# A nanobody against ribosomal protein L7ae

The target was a 50S ribosomal protein L7ae from Oscillospiraceae, a member of a family of RNA-binding proteins. Its site was a largely helical surface where hydrophobic side chains lay among basic ones. The binder was a 117-residue nanobody, numbered sequentially rather than by an antibody scheme.

Target sequence: MKNSKRRWRKVNDRLLNFLGLCRRAGKMKIGCDTVIESVELKNAKLVLLANDISENTKKKVISAISGTTYEILDYSKDELSFALGKTCAVLSVEDEGFAKKLSELISNKGGTLND

Starting nanobody: EVQLVESGGGLVQPGGSLRLSCAASGGISGLIEIGWFRQAPGKEREFVAAIFWSIGFTAYADSVKGRFTISADNSKNTAYLQMNSLKPEDTAVYYCAKEGGFGLDDWGQGTLVTVSS

The predicted pose of the binder on its target:
Amino acid sequence: MKNSKRRWRKVNDRLLNFLGLCRRAGKMKIGCDTVIESVELKNAKLVLLANDISENTKKKVISAISGTTYEILDYSKDELSFALGKTCAVLSVEDEGFAKKLSELISNKGGTLND
Amino acid sequence: EVQLVESGGGLVQPGGSLRLSCAASGGISGLIEIGWFRQAPGKEREFVAAIFWSIGFTAYADSVKGRFTISADNSKNTAYLQMNSLKPEDTAVYYCAKEGGFGLDDWGQGTLVTVSS
């Protein structure tokens, strides 16, 4: 059954589209335990959380990611899961280029970029 | 419906060059969000390069950095992959795909690149 009343963010959402590219490029890990492992292995450059992540999951992730930058996105789990084609409340970005650009997109709406 | 057409593949000797094209039909807007992927025999499809024109971003797999250059002509909805210093391990079918489709994969038919002496 299709959910016709709750429209997901469109293909024109640049941040969600960029997250999709990150996953297809193989630079993303998804899932609470997988992201914690990504941080423990020193692969994660940025950790991103859905805005409706459960408090238990959030506490577990944040306590485990000491020293790694994290952001809470203005996207729900459902929005991220739709954009990524996989159930997602927590993800890690394992590439510095992607992580830098994501942080810039999150903090501003296409303003001046620092390179 | 968006259709993607790859072209420019062929047989080339090691050290040679090829330029691949990915033309998108069916009305992609003035924004080019194209990724290149490749699949060698017996292997999974792997990322090669991407261009995300609207935010000024390009990315490359480590194995091709410095040798491949992605570019786009936004007015023609076409992306290009310039492949220099080709090696036998670059042999694969190369695919372009539109990035940013939520849960949708729009793969082209692919173009074969063979690097062999």

All structures and changes in binding were predicted computationally, and none was confirmed by measurement.

At the start, the binder's CDR2 loop (A50, F52, I55, F57 and A59) covered a patch including target F18, L21, F98 and K101. In CDR3, E99 formed a salt bridge with target R24, and F102 rested on target F82 and A83. Framework residues F37 and F47 met target R24 and A25, respectively. Each round made substitutions in the incumbent, the best binder so far, and was judged against it.

## The CDR2 patch and the CDR3 loop

In round 1, with I55Q+F57L+E99D+G100A, the binder was predicted to bind less readily. The variant had no reliable pose. Binder I55 and F57 had both lain against target F18 and K101, so a polar glutamine and a smaller leucine may have covered that patch poorly, though four simultaneous changes obscured the cause.

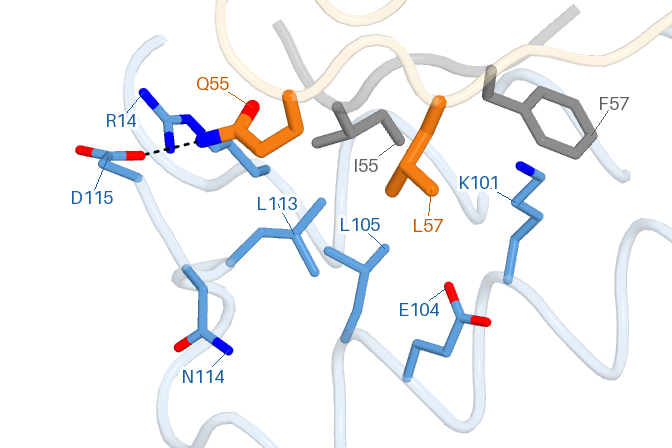
Binder F57L and I55Q near target R14, K101 and L105, with old side chains gray, new ones orange and target residues blue. Only one of the repeated predictions is pictured each time, with dashes for its possible hydrogen bonds; a bond that most other predictions lack is treated as absent in the text.

The round 2 variant, I55W+A59L+G100L+G101V, was predicted to be less able to bind. Every substitution added bulk, including at binder A59, which had sat against target F98. Crowding or lost glycine flexibility was plausible, but no dependable complex emerged to show either.

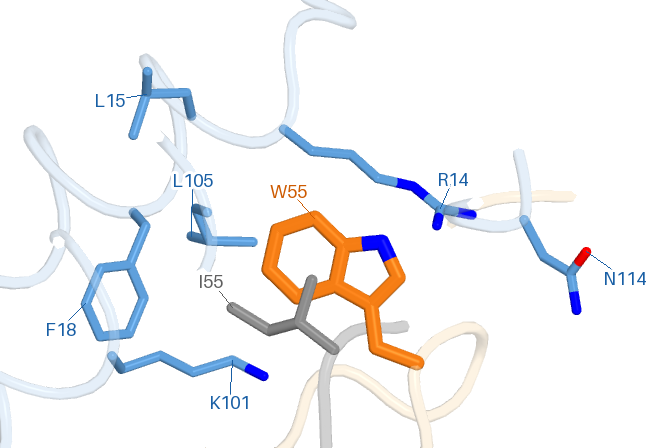
Binder I55W near target F18, K101 and L105.

In round 3, A50P+G100F+L104Y+D105F was a predicted loss for binding. Its placement was uncertain. Binder A50 had touched target L21, and proline there may have distorted the strand leading into CDR2. The three new aromatics replaced residues with little or no target contact.

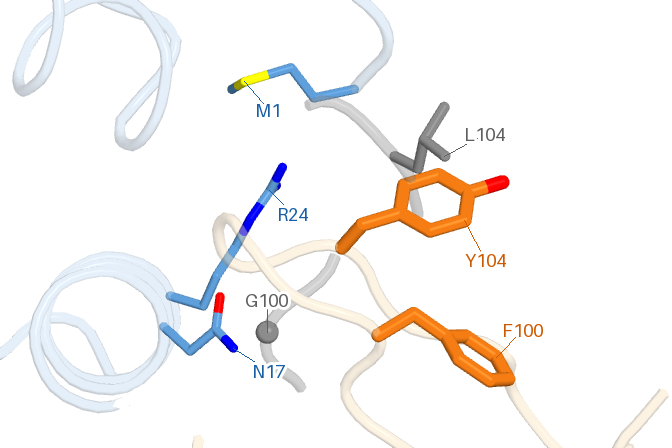
Binder L104Y and G100F near target M1, N17 and R24.

The computed effect of I55F+F57D+E99Y+F102E in round 4 was a reduction in binding. No convincing pose was found. Carboxylates, which are costly to bury, replaced two contacting phenylalanines, and the binder gave up the acid that had paired with target R24.

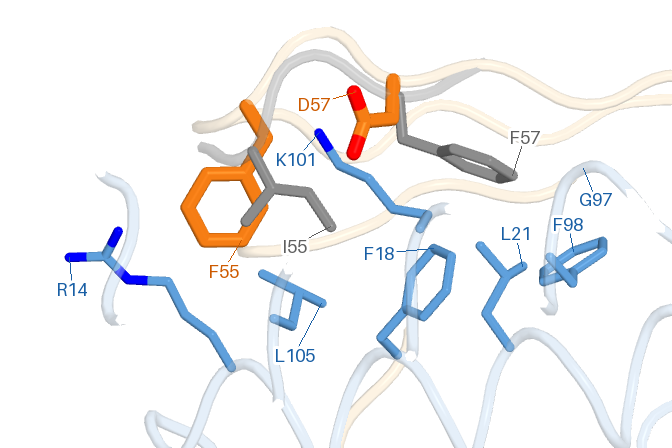
Binder F57D and I55F laid onto the earlier pose, near target F18, F98 and K101.

## CDR3 and its neighbouring loops

In round 5, with E99D+F102Y, the binder was expected to bind about as before. The shorter D99 hydrogen-bonded to target N17 instead of pairing with R24, while binder Y102 kept target A83 but not F82. The salt bridge thus appeared exchangeable. The starting design remained the incumbent.

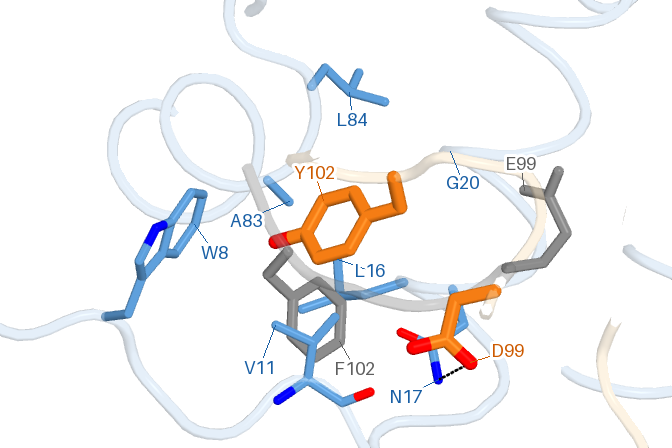
Binder F102Y and E99D near target N17, A83 and L84, with the old binder laid onto the new pose.

Round 6's E33L+A59L variant was modelled as less able to bind. It had no trustworthy pose. Binder E33 had made no steady contact, whereas A59 had adjoined target F98. Leucine at 59 had also featured in round 2, hinting at limited room, though it was never tried alone.

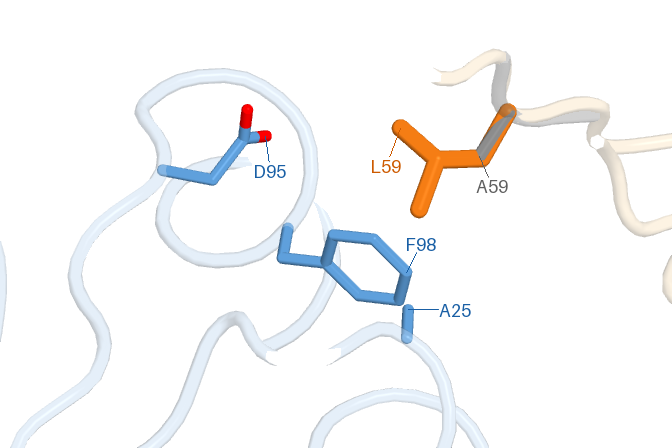
Binder A59L laid onto the earlier pose, near target A25, D95 and F98.

E99P+D105E, in round 7, was a computed loss for binding. The complex could not be modelled with confidence. Proline removed the binder's charged partner for target R24 and, unlike aspartate, offered no replacement side-chain hydrogen bond; it may also have constrained CDR3. Binder D105 had had no lasting contact to lose.

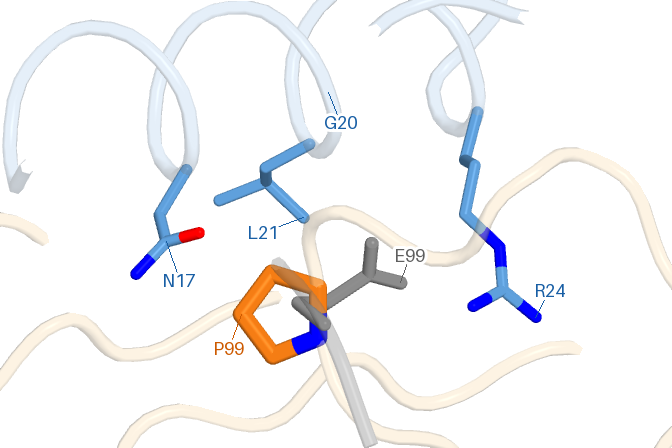
Binder E99P near target N17, L21 and R24.

In round 8, the predicted effect of I55F+F57H+F102L+G103V was weaker binding. The pose was again unresolved. Histidine offered a smaller, more polar ring to target F18 and F98, and leucine removed the aromatic face beside target F82. Either could have mattered.

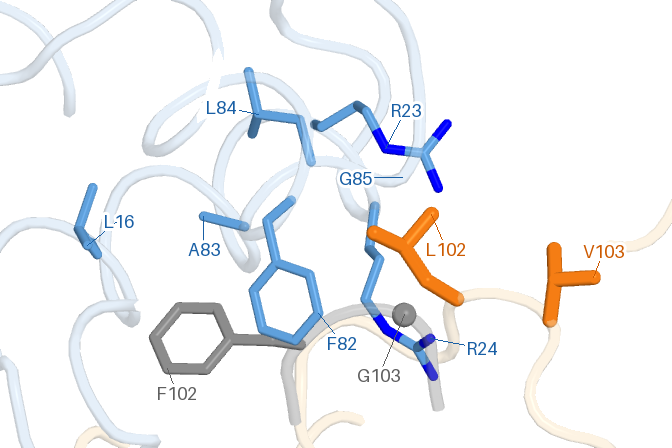
Binder F102L and G103V laid onto the earlier pose, near target R24, F82 and A83.

With F57V+F102Y in round 9, the binder was predicted to engage the target less readily. No credible pose resulted. Since F102Y had been tolerated alongside E99D, suspicion fell on valine, probably too short to span target F18, G97, F98 and K101 as binder F57 had.

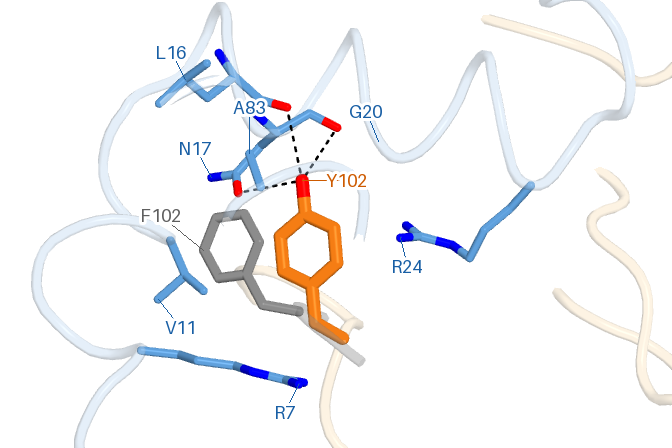
Binder F102Y near target L16, N17 and A83.

## The surface around target N17 and L21

The E33I+G100R variant of round 10 was predicted to be far better able to bind. The pose shifted, and binder I33 packed against target N17 and L21, where glutamate had made no steady contact. Binder F52 gained target R14, while F102 and the backbone of G103 engaged target N17. Binder R100 found no steady partner, so a nonpolar side chain beside target L21 was the more direct explanation, although arginine might have reshaped the loop. Both substitutions entered the new incumbent.

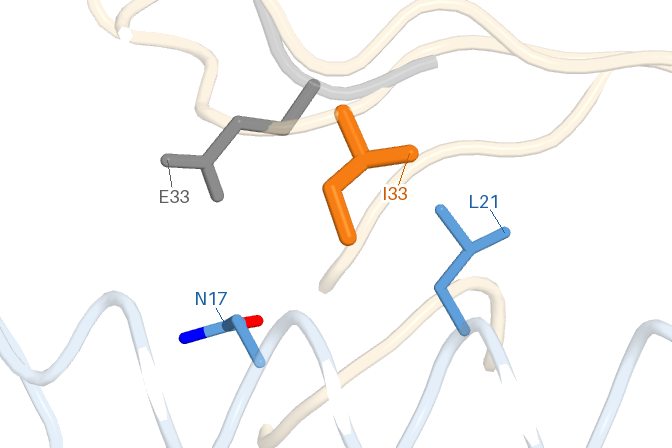
Binder E33I beside target N17 and L21.

In round 11, F52N+I55V was a large predicted loss for binding. Binder F52 had covered target R14, N17 and F18, but asparagine touched only L21. Binder I33 and G103 also lost target N17. Valine preserved the packing at binder position 55 and added a backbone hydrogen bond to target K101, which pointed to the missing ring as the likelier cause.

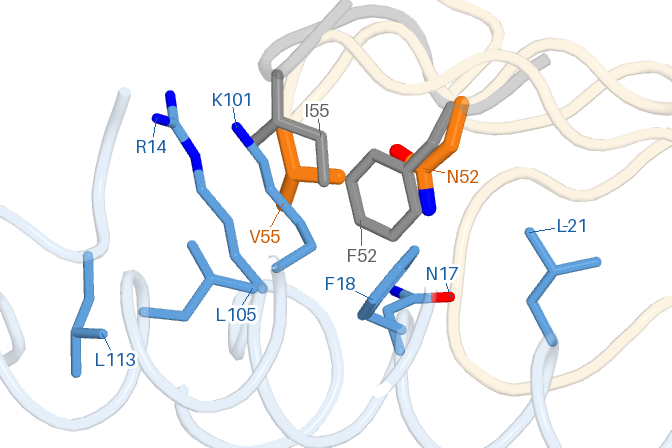
Binder I55V and F52N near target R14, F18, L21 and K101.

The modelled effect of I32P+S54D+I55V+F102Y in round 12 was a reduction in binding. Binder D54 gained a salt bridge with target R14, and Y102 a hydrogen bond to the backbone of target K10. However, binder P32 only grazed target N17, V55 lost target F18 and L105, and G103 lost its bond to target N17. The new polar contacts apparently did not repay these losses.

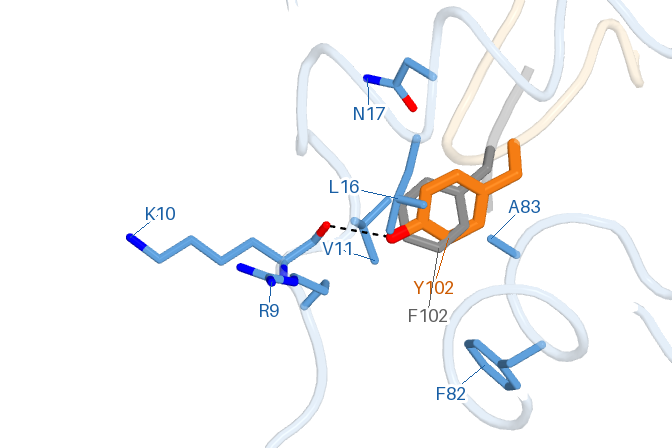
Binder F102Y near target K10, L16, N17, F82 and A83.

In round 13, with I32F+F52D+G101N+F102L, the binder was expected to bind less readily. Binder F32 moved from target N17 to R14, and D52 formed a salt bridge with that arginine but left target F18. Binder L102 touched only target L21, whereas phenylalanine had spread from R9 and K10 to F82 and A83. Once more, a charge pair seemed a poor exchange for broad packing.

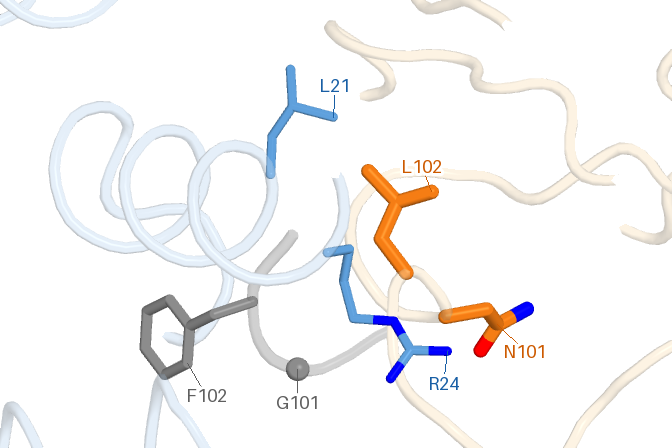
Binder F102L and G101N near target L21 and R24, with the old binder laid onto the new pose.

## CDR3 and the region around target R24

Round 14's F102Y+L104A variant was predicted to be far less able to bind. Binder L104 had packed against target L21 and R24, which alanine no longer reached. Binder Y102 retained only target F82, and G103 lost its bond to target N17. CDR3 appeared to have shed its support with nothing in its place.

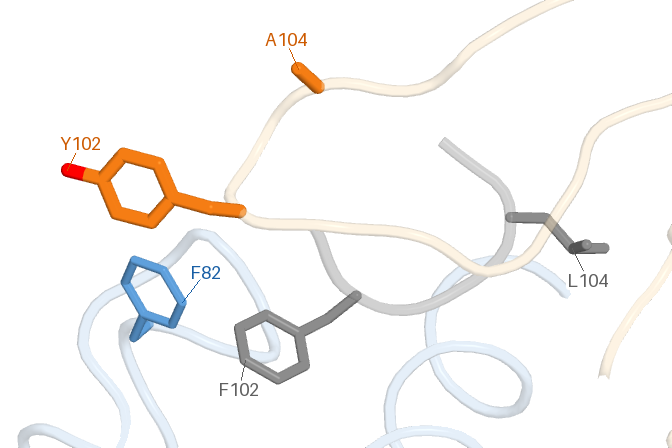
Binder F102Y and L104A with target F82, the old binder laid onto the new pose.

In round 15, E99M+F102Y+L104A+D105T was a predicted gain for binding. The pose shifted, and binder M99 took over the packing on target L21 and R24 that L104 had supplied. Binder Y102 settled against target R23, R24 and L84, with backbone hydrogen bonds to R24 and A83, while the backbone of binder G101 bonded to target N17.

Only E99M+D105T separated this variant from round 14. Since binder T105 made no steady contact, methionine was probably the main difference, its flexible nonpolar chain suiting both leucine and the aliphatic stem of arginine. All four substitutions passed into the new incumbent.

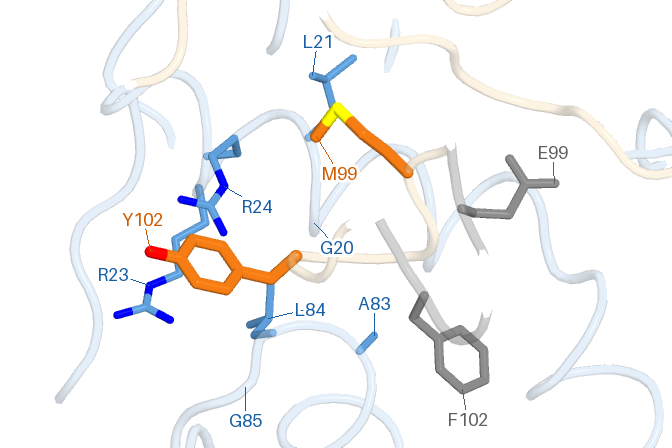
Binder F102Y and E99M near target L21, R23, R24 and L84, with the old binder laid onto the new pose.

The computed effect of L31R+F52W+S54H+Y102Q in round 16 was a large reduction in binding. No reliable pose remained. Glutamine removed the binder's ring from target R23, R24 and L84, and tryptophan may have been too large against target R14 and F18. The individual effects could not be separated.

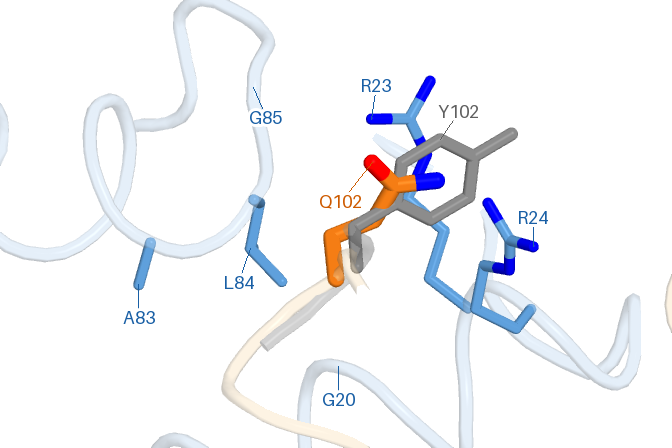
Binder Y102Q near target R23, R24, A83 and L84.

With G30D+I55L+G101S+Y102F in round 17, the binder was predicted to bind less readily. Binder F102 only brushed target F82 and A83, losing both hydrogen bonds, and S101 lost the bond to target N17. Binder L55 traded target K101 for R14 and L105, while D30 made no steady contact. The lost bonds had used the binder's backbone, suggesting a displaced loop rather than simply a missing hydroxyl.

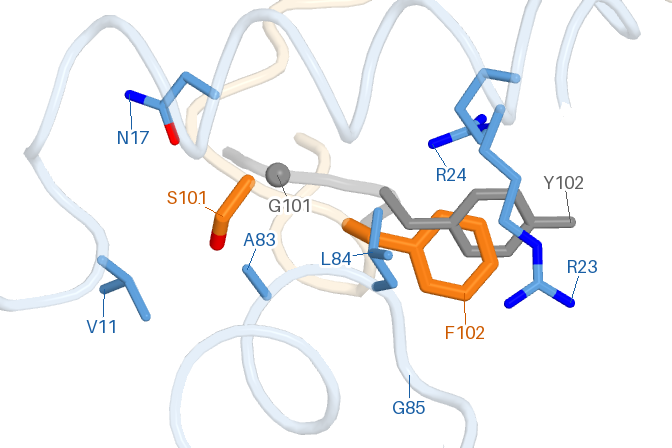
Binder Y102F and G101S near target N17, R24, A83 and L84.

## What the target wants from a binder

The best design came from round 15 and carried E33I+E99M+G100R+F102Y+L104A+D105T. It was predicted to bind far better than the start, with moderate confidence in its interface.

Final nanobody: EVQLVESGGGLVQPGGSLRLSCAASGGISGLIIIGWFRQAPGKEREFVAAIFWSIGFTAYADSVKGRFTISADNSKNTAYLQMNSLKPEDTAVYYCAKMRGYGATDWGQGTLVTVSS

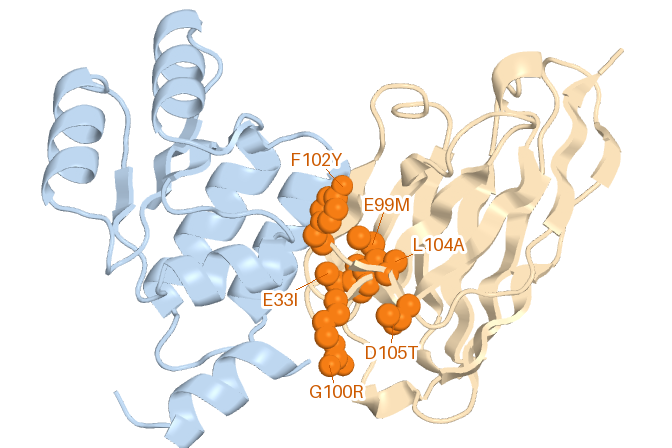
The final complex, with the target pale blue, the binder pale orange and side chains differing from the start as orange spheres.

The predictions favored nonpolar cover for target L21, supplied by binder I33, F47, A59 and M99. Around target F18 and F98, they favored keeping the binder's phenylalanines at 52 and 57, isoleucine at 55 and a small residue at 59. Target R24 was well served by packing from binder F37, F47, M99 and Y102, without the original salt bridge, although the final model did pair framework D62 with target K27.

In CDR3, the models favored an aromatic residue at 102 and glycine at 101, whose backbone met target N17. Tyrosine at 102 depended on context, accompanying a predicted gain only alongside M99, A104 and T105.

The predictions argued against trading aromatic packing for charge pairs, introducing proline at contact positions, adding several bulky residues at once, or shortening binder L104 without replacing its contacts. Because substitutions always came in groups, these preferences remained inferences about combinations.